User: The target is an N-acetylmuramoyl-L-alanine amidase family protein from Eubacteriales, possibly just one domain of it.
Target sequence: MKVCLDPGHGGYDPGAVGNGLQEKDITLDVCLKLKPMLENNGISTILTRDGDYAPGHLEGDLNSELMARVDIAEKNTVDLFVAIHVNSGMGTGEEVLVIGLGGQAEKAANQVLPYLVEIGNWANRGVKTQNVLVLKETSMPAILTENGFIDTAMDAVKLRDPDFRKALAVAHTKGICDFFGIQYKEGDKDMLEVAVLLYTKEDYWAGTDVAAKNDNCAIFIRPADHSVPKEAMNAKKLIIIGGPTASHPNEVLLSGYNKYDTAAAVAKYLS
Starting binder, a 70-residue minibinder: MSEELEKEVAEILRPIIEMQKIVLAKLKELKEEYERTGSEEVKEEIEAWEEILVMVATAQKNVRKKFYGV

Co-folded model of the target and the binder:
Amino acid sequence: MKVCLDPGHGGYDPGAVGNGLQEKDITLDVCLKLKPMLENNGISTILTRDGDYAPGHLEGDLNSELMARVDIAEKNTVDLFVAIHVNSGMGTGEEVLVIGLGGQAEKAANQVLPYLVEIGNWANRGVKTQNVLVLKETSMPAILTENGFIDTAMDAVKLRDPDFRKALAVAHTKGICDFFGIQYKEGDKDMLEVAVLLYTKEDYWAGTDVAAKNDNCAIFIRPADHSVPKEAMNAKKLIIIGGPTASHPNEVLLSGYNKYDTAAAVAKYLS
Amino acid sequence: MSEELEKEVAEILRPIIEMQKIVLAKLKELKEEYERTGSEEVKEEIEAWEEILVMVATAQKNVRKKFYGV
Repeated sequence: MKVCLDPGHGGYDPGAVGNGLQEKDITLDVCLKLKPMLENNGISTILTRDGDYAPGHLEGDLNSELMARVDIAEKNTVDLFVAIHVNSGMGTGEEVLVIGLGGQAEKAANQVLPYLVEIGNWANRGVKTQNVLVLKETSMPAILTENGFIDTAMDAVKLRDPDFRKALAVAHTKGICDFFGIQYKEGDKDMLEVAVLLYTKEDYWAGTDVAAKNDNCAIFIRPADHSVPKEAMNAKKLIIIGGPTASHPNEVLLSGYNKYDTAAAVAKYLS
Repeated sequence: MSEELEKEVAEILRPIIEMQKIVLAKLKELKEEYERTGSEEVKEEIEAWEEILVMVATAQKNVRKKFYGV
């Protein structure tokens, strides 16, 4: 099973704006959290963007930008397309948009929406039809979630909270699992997207800079016996600063023969 | 949507998008300055420019929603 996640807007396009928040930042953050959760449940996941940019190279050409998102989903032959958005217009609560009722998109929407309403503790605005280009032009089941209203103070307080954004990602994962007939496996609290592993305390200066580049990810220090902590080994990506390889399948080894070679590797990584 | 209408929508969006770019660049600069200084005057300027961003972003979003659904 394969999903395409489409974080709405990006780059030149902030999306909705309100209460000191921009939609593009929220949609990206939720999707970056959602991807590893889906993968932990055996669902292969593709993002239309993984940074602050609008997919496609045509500056502000909205049709080409929206079609670039569609093309990513089609090229990868995904089984479900999920656009993640935040609403505006001074309402409150959650809705899910589909191109039409009576099909697999409506089924997916009905399985995702209750989890989002529960986590949001906010109004259930229902599953609605809307003529949205990315929902119309995708050939697989496609949904668009509108996750609260950025211009409504109660919703904005929730949307600002990184723990709430993580809860939105969990709610999406549960609904997508139900759609595919997969029993949801709760995220392991030890299952990190990225972890930094230090050989000794002497590398902590580099550890904090590398962690900051990776969304302030967790930092581990090898114990006196230099074993690799299990939570670090269970991370999806392991960035090692100093000492030998952990034999992690997705490791980035920033280590040399001495502290200066290690520092040089870290400096190159950070540039 | 006709090729002519797409061109007309692009003509409306172009100046709005240029204003958004200017406002976003200004806000980035001010937020970096606020991180360095903690200045109350810089914070007030950020709030003023965020109000401008709301107006410009709302205009773009309304045009996008009218013609493309989002």
What is the site like?

Reply: It is mostly loops, with exposed backbone, acidic residues such as Asp13 and Glu23, and hydrophobic ones such as Val17, Leu62 and Leu133. The binder meets it with two helices and a short tail. Every structure and every effect on binding here comes from computation, not experiment.

User: With binder Val54 to Tyr and Arg64 to Met, does the variant bind more or less avidly than the start?

Reply: Less avidly, by prediction, so the start remains the incumbent. Tyr54 touches target Val17 just as valine does. Met64 keeps target Leu62 and adds His9, but cannot form arginine's salt bridge with target Asp13. That loss is the likelier cause, though the mutations come together.

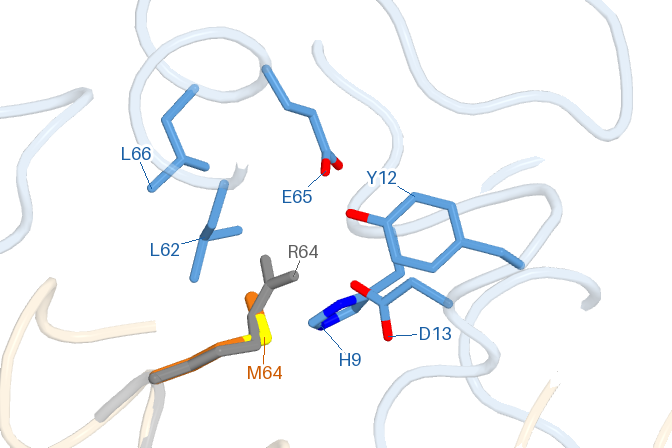
Binder Arg64 to Met near target His9, Asp13 and Leu62, with the old side chain gray, the new one orange and target residues blue. Each close-up shows one of several predicted models, with close polar atoms joined by dashes; the text counts only contacts that most of the models share.

User: What is the verdict on Leu13 to Trp with Arg64 to Tyr?

Reply: A large predicted hindrance. Leu13 only grazes target Leu62, whereas tryptophan reaches Tyr12, Gly60, Asp61 and Leu62. Tyr64 lies against target Leu62 and Leu66 but gives up the salt bridge, and binder Tyr68 loses its hold on target Leu133. The added bulk may disturb the fit.

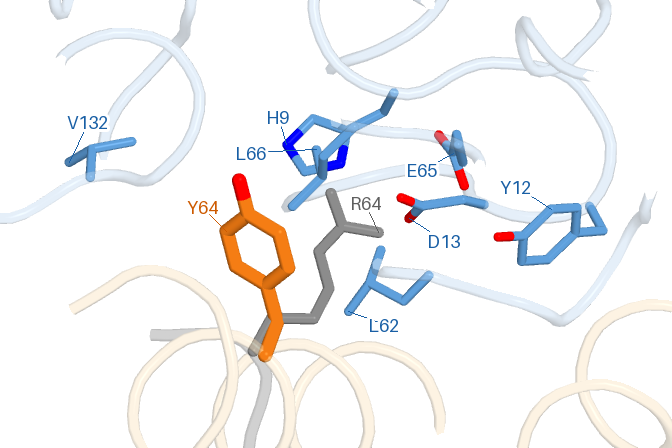
Binder Arg64 to Tyr, with target Asp13, Leu62 and Leu66.

User: Is Ala57 to Thr with Arg64 to Gly deleterious?

Reply: Yes, severely so in the model. Thr57 meets target Pro14 instead of Val17. Gly64 has no side chain to pair with target Asp13, scarcely reaches Leu62, and may loosen the helix. Binder Gln20, Leu53 and Gln60 also lose contacts.

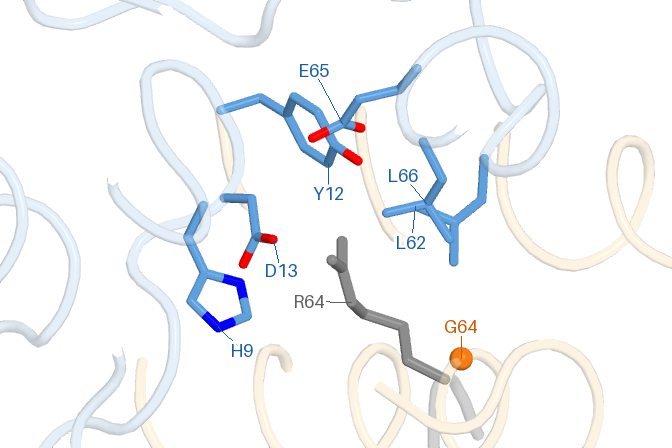
Binder Arg64 to Gly, with target Asp13 and Leu62.

User: Does Gln20 to Arg with Tyr68 to Phe bind more or less avidly?

Reply: Far less avidly, as predicted, with no reliable placement on the target. In the incumbent, Gln20 hydrogen-bonds to the backbone of target Tyr12 and touches Pro14. Tyr68 nestles among target Leu62, Asn63, Leu66 and Leu133, with a backbone-to-backbone hydrogen bond to Leu133. Either the longer, charged arginine or the missing hydroxyl could be responsible.

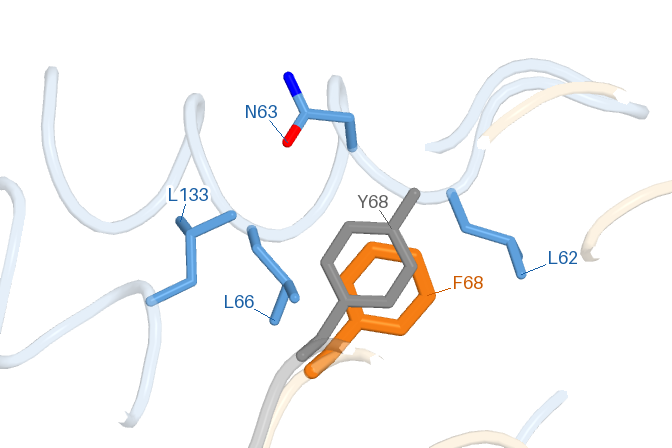
Binder Tyr68 to Phe, with target Leu62, Asn63, Leu66 and Leu133.

User: Is Ala10 to Asn with Leu53 to Phe a help, a hindrance or neither?

Reply: A predicted help, and this variant becomes the incumbent. Ala10 has no lasting contact, while asparagine hydrogen-bonds to the backbone of target Gly60 and Leu62 and rests against Gly60 and Asp61. Phe53 keeps leucine's contacts with target Val17 and Gln22 and adds Pro14. A short amide suits exposed backbone and a ring covers more surface, so both may contribute. The gain comes despite binder Lys21 and Leu24 leaving target Tyr12, and Gln60 losing its hydrogen bond to target Asp13.

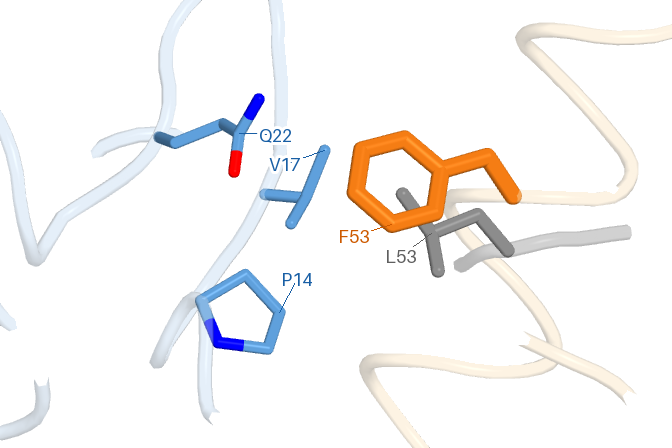
Binder Leu53 to Phe, with target Pro14, Val17 and Gln22.

User: Is Ile17 to Val with Gly69 to Ala deleterious?

Reply: Yes, it is predicted to weaken binding. Val17 keeps target Tyr12 and adds Gly60, and Ala69 keeps the backbone hydrogen bond to target Gln130 while adding contact there. However, binder Gln20 loses target Tyr12 and Pro14, and binder Glu6 comes close to the like-charged target Asp61. These indirect shifts may explain the drop.

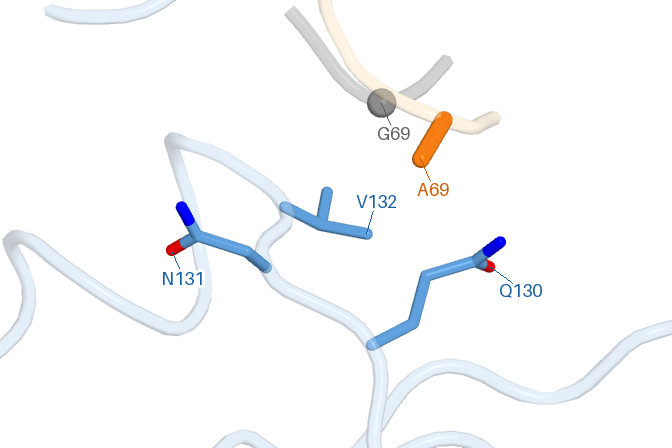
Binder Gly69 to Ala, with target Gln130, Asn131 and Val132.

User: How avidly does Ala57 to Ser with Arg64 to Lys bind, relative to the incumbent?

Reply: About equally, by prediction, so neither mutation is kept. Serine preserves the contact with target Val17. In this incumbent, Arg64 hydrogen-bonds to target Tyr12, touches Leu62 and forms salt bridges with Asp13 and Glu65. Lysine retains all those partners except Glu65. Given the results with methionine, tyrosine and glycine, positive charge seems to be what matters here.

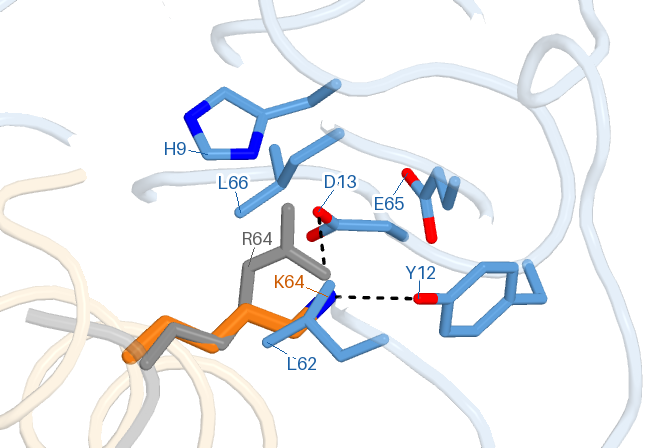
Binder Arg64 to Lys, with target Tyr12, Asp13, Leu62 and Glu65.

User: What is the verdict on Glu6 to Pro with Glu32 to Asp?

Reply: Neither help nor hindrance in the model. Proline only brushes target Asn63, which Glu6 rests against, and Asp32 gives up a faint contact with target Lys259. Both positions are peripheral, which may explain the tolerance. The incumbent stays.

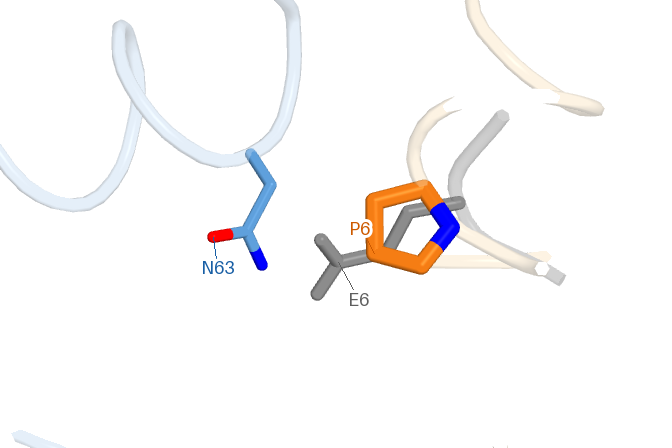
Binder Glu6 to Pro, with target Asn63.

User: Is Glu35 to Met with Gln60 to Asn deleterious?

Reply: Yes, according to the prediction. Position 35 has no lasting target contact either way. Gln60 skims target Tyr12, Asp13 and Pro14, and the shorter asparagine gains a hydrogen bond to Asp13. But binder Val54 leaves target Val17, and binder Lys61 trades its hydrogen bond to the backbone of target Val86 for one to His9. The new bonds may come at the expense of the helix's fit.

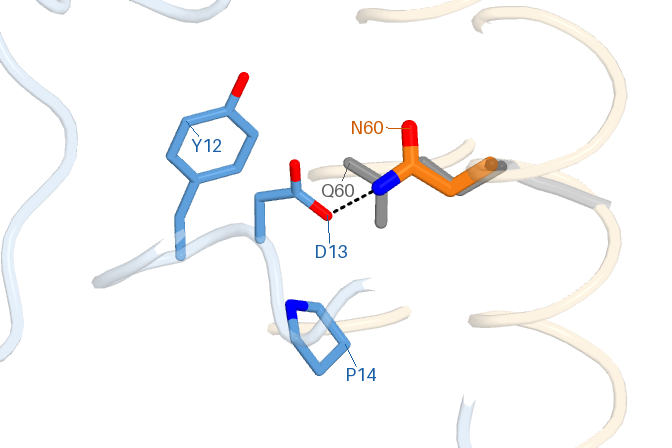
Binder Gln60 to Asn, with target Tyr12, Asp13 and Pro14.

User: Does Asn10 to Gln with Ile17 to Tyr bind more or less avidly?

Reply: Less avidly, the model says. Glutamine still touches target Gly60 but loses the backbone hydrogen bonds to Gly60 and Leu62, perhaps because its amide sits one carbon farther out. Tyr17 meets only target Tyr12, as isoleucine does, and binder Leu13 loses target Leu62. Either mutation could carry the cost.

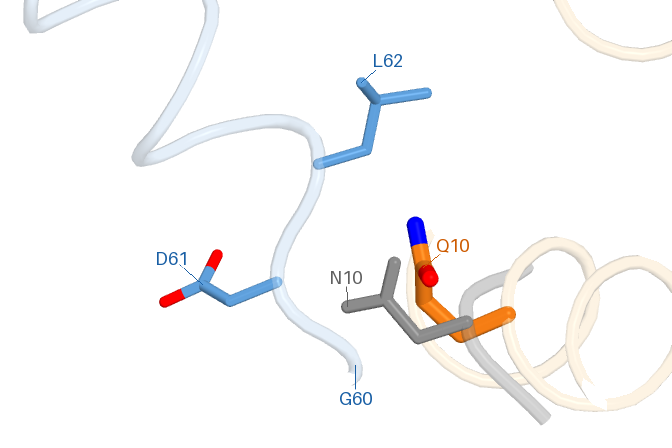
Binder Asn10 to Gln, with target Gly60, Asp61 and Leu62.

User: Does Asn10 to Glu with Glu35 to Ala help or hinder?

Reply: Neither, really, by prediction, so the incumbent stays. Glu10 keeps contact with target Gly60 and the hydrogen bond to the Leu62 backbone, while Ala35 remains off the interface. Glutamate is as long as glutamine, so length alone cannot explain the previous result. Keeping a backbone bond may be enough, or Tyr17 may be that variant's problem.

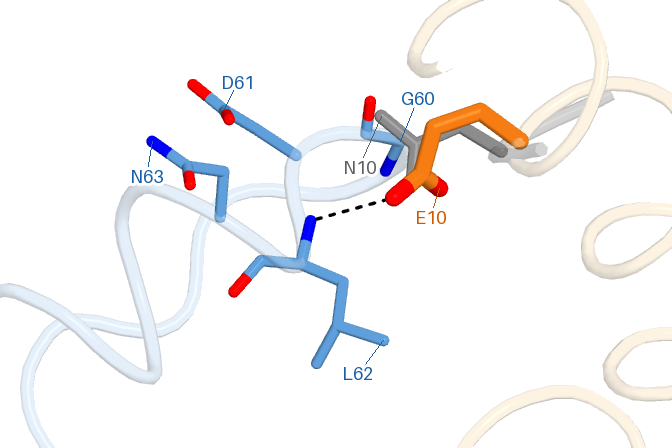
Binder Asn10 to Glu, with target Gly60, Asp61, Leu62 and Asn63.

User: Is Ile17 to Tyr with Val70 to Phe deleterious?

Reply: Yes, the predicted loss is large. Tyr17 again touches target Tyr12. Phe70 keeps valine's contacts with target His85 and Val132 and adds Leu66. The contacts do not explain the result. Crowding is possible, and both variants carrying Tyr17 fare worse, but neither isolates it.

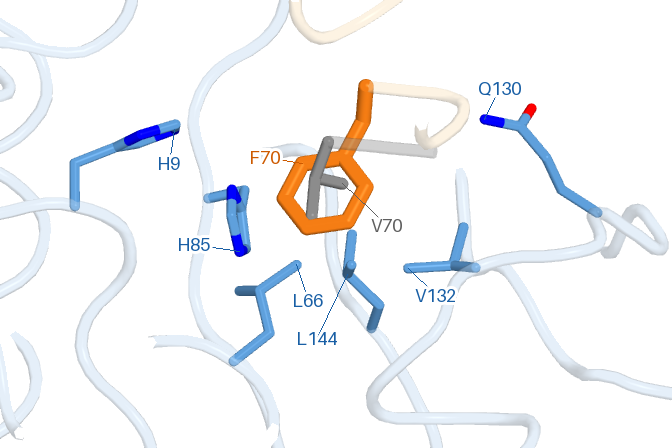
Binder Val70 to Phe, with target Leu66, His85 and Val132.

User: Does Lys61 to Val with Tyr68 to Met bind more or less avidly?

Reply: Far less avidly in the model, which finds no dependable binding position. Lys61 lies against target Ala16, forms a salt bridge with Glu23 and hydrogen-bonds to the Val86 backbone. Valine's side chain can make neither polar interaction, and Met68 removes the ring seated among the target's leucines. Either change could remove an anchor.

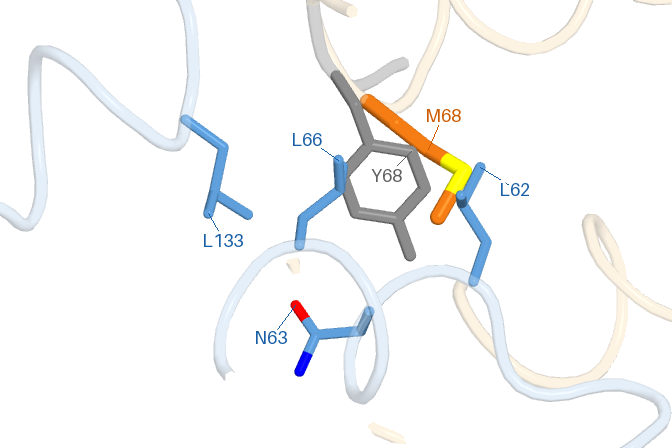
Binder Tyr68 to Met, laid onto the incumbent's pose, with target Leu62, Asn63, Leu66 and Leu133.

User: What is the verdict on Phe53 to Asn with Gly69 to Val?

Reply: Neither help nor hindrance, as computed, and it is not adopted. Asn53 loses target Pro14 and only grazes Val17 and Gln22. Val69 exchanges the backbone hydrogen bond to target Gln130 for hydrophobic contact with Leu62 and Leu66. Binder Asn10 also loses some contacts, while binder Lys21 regains target Tyr12. Gains may offset losses, and the ring at 53 is apparently not indispensable.

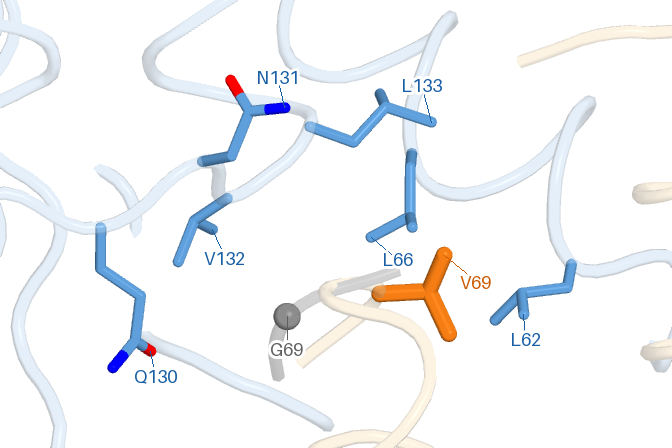
Binder Gly69 to Val, with target Leu62, Leu66 and Gln130.

User: Is Glu6 to Lys with Lys28 to Glu deleterious?

Reply: No, it is predicted to be advantageous, and it becomes the incumbent. Lys6 rests against target Asn63 as glutamate does, and Glu28 drops a faint contact with target Lys259. The contacts do not account for the gain. A positive charge may suit the neighbourhood of target Asp61, or removing Lys28 may ease repulsion from target Lys259.

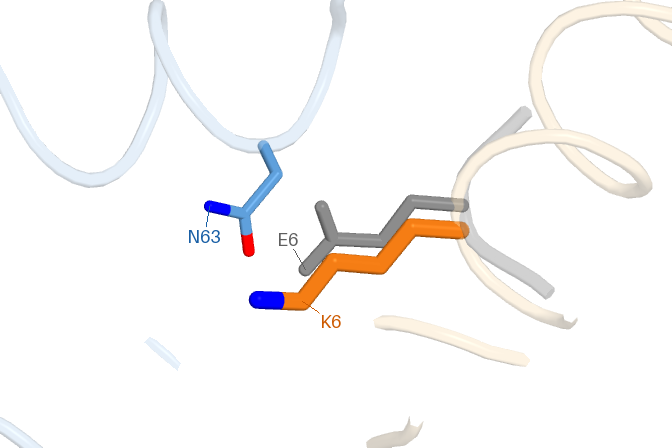
Binder Glu6 to Lys, with target Asn63.

User: Which design is best overall?

Reply: That one, with a confidently modelled interface and better predicted binding than the start. It carries Glu6 to Lys, Ala10 to Asn, Lys28 to Glu and Leu53 to Phe.
Final sequence: MSEELKKEVNEILRPIIEMQKIVLAKLEELKEEYERTGSEEVKEEIEAWEEIFVMVATAQKNVRKKFYGV

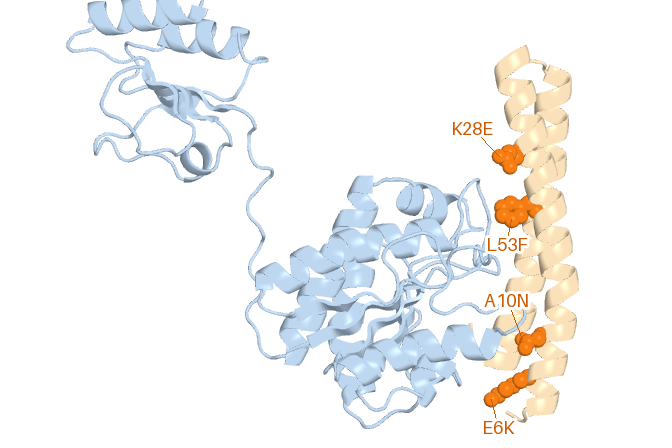
The whole final complex, with the target pale blue, the binder pale orange and side chains that differ from the start as orange spheres.

User: What does this target want from a binder?

Reply: The predictions favor arginine or lysine at binder position 64 for target Asp13, lysine at 61 for target Glu23, and tyrosine at 68 among the target's leucines. They favor a polar side chain at 10 that bonds to target backbone, with Gln20 serving similarly. Around these sit Ile17 against target Tyr12, a small residue at 57 against target Val17, and Val70 against target His85 and Val132. Phe53, Lys6 and Glu28 accompany gains, though positions 6 and 53 tolerate other residues.

They argue against removing the charge at 61 or 64, replacing Tyr68, or adding aromatic bulk at 13, 17 or 70. Since every variant pairs two mutations, these individual preferences remain inferences.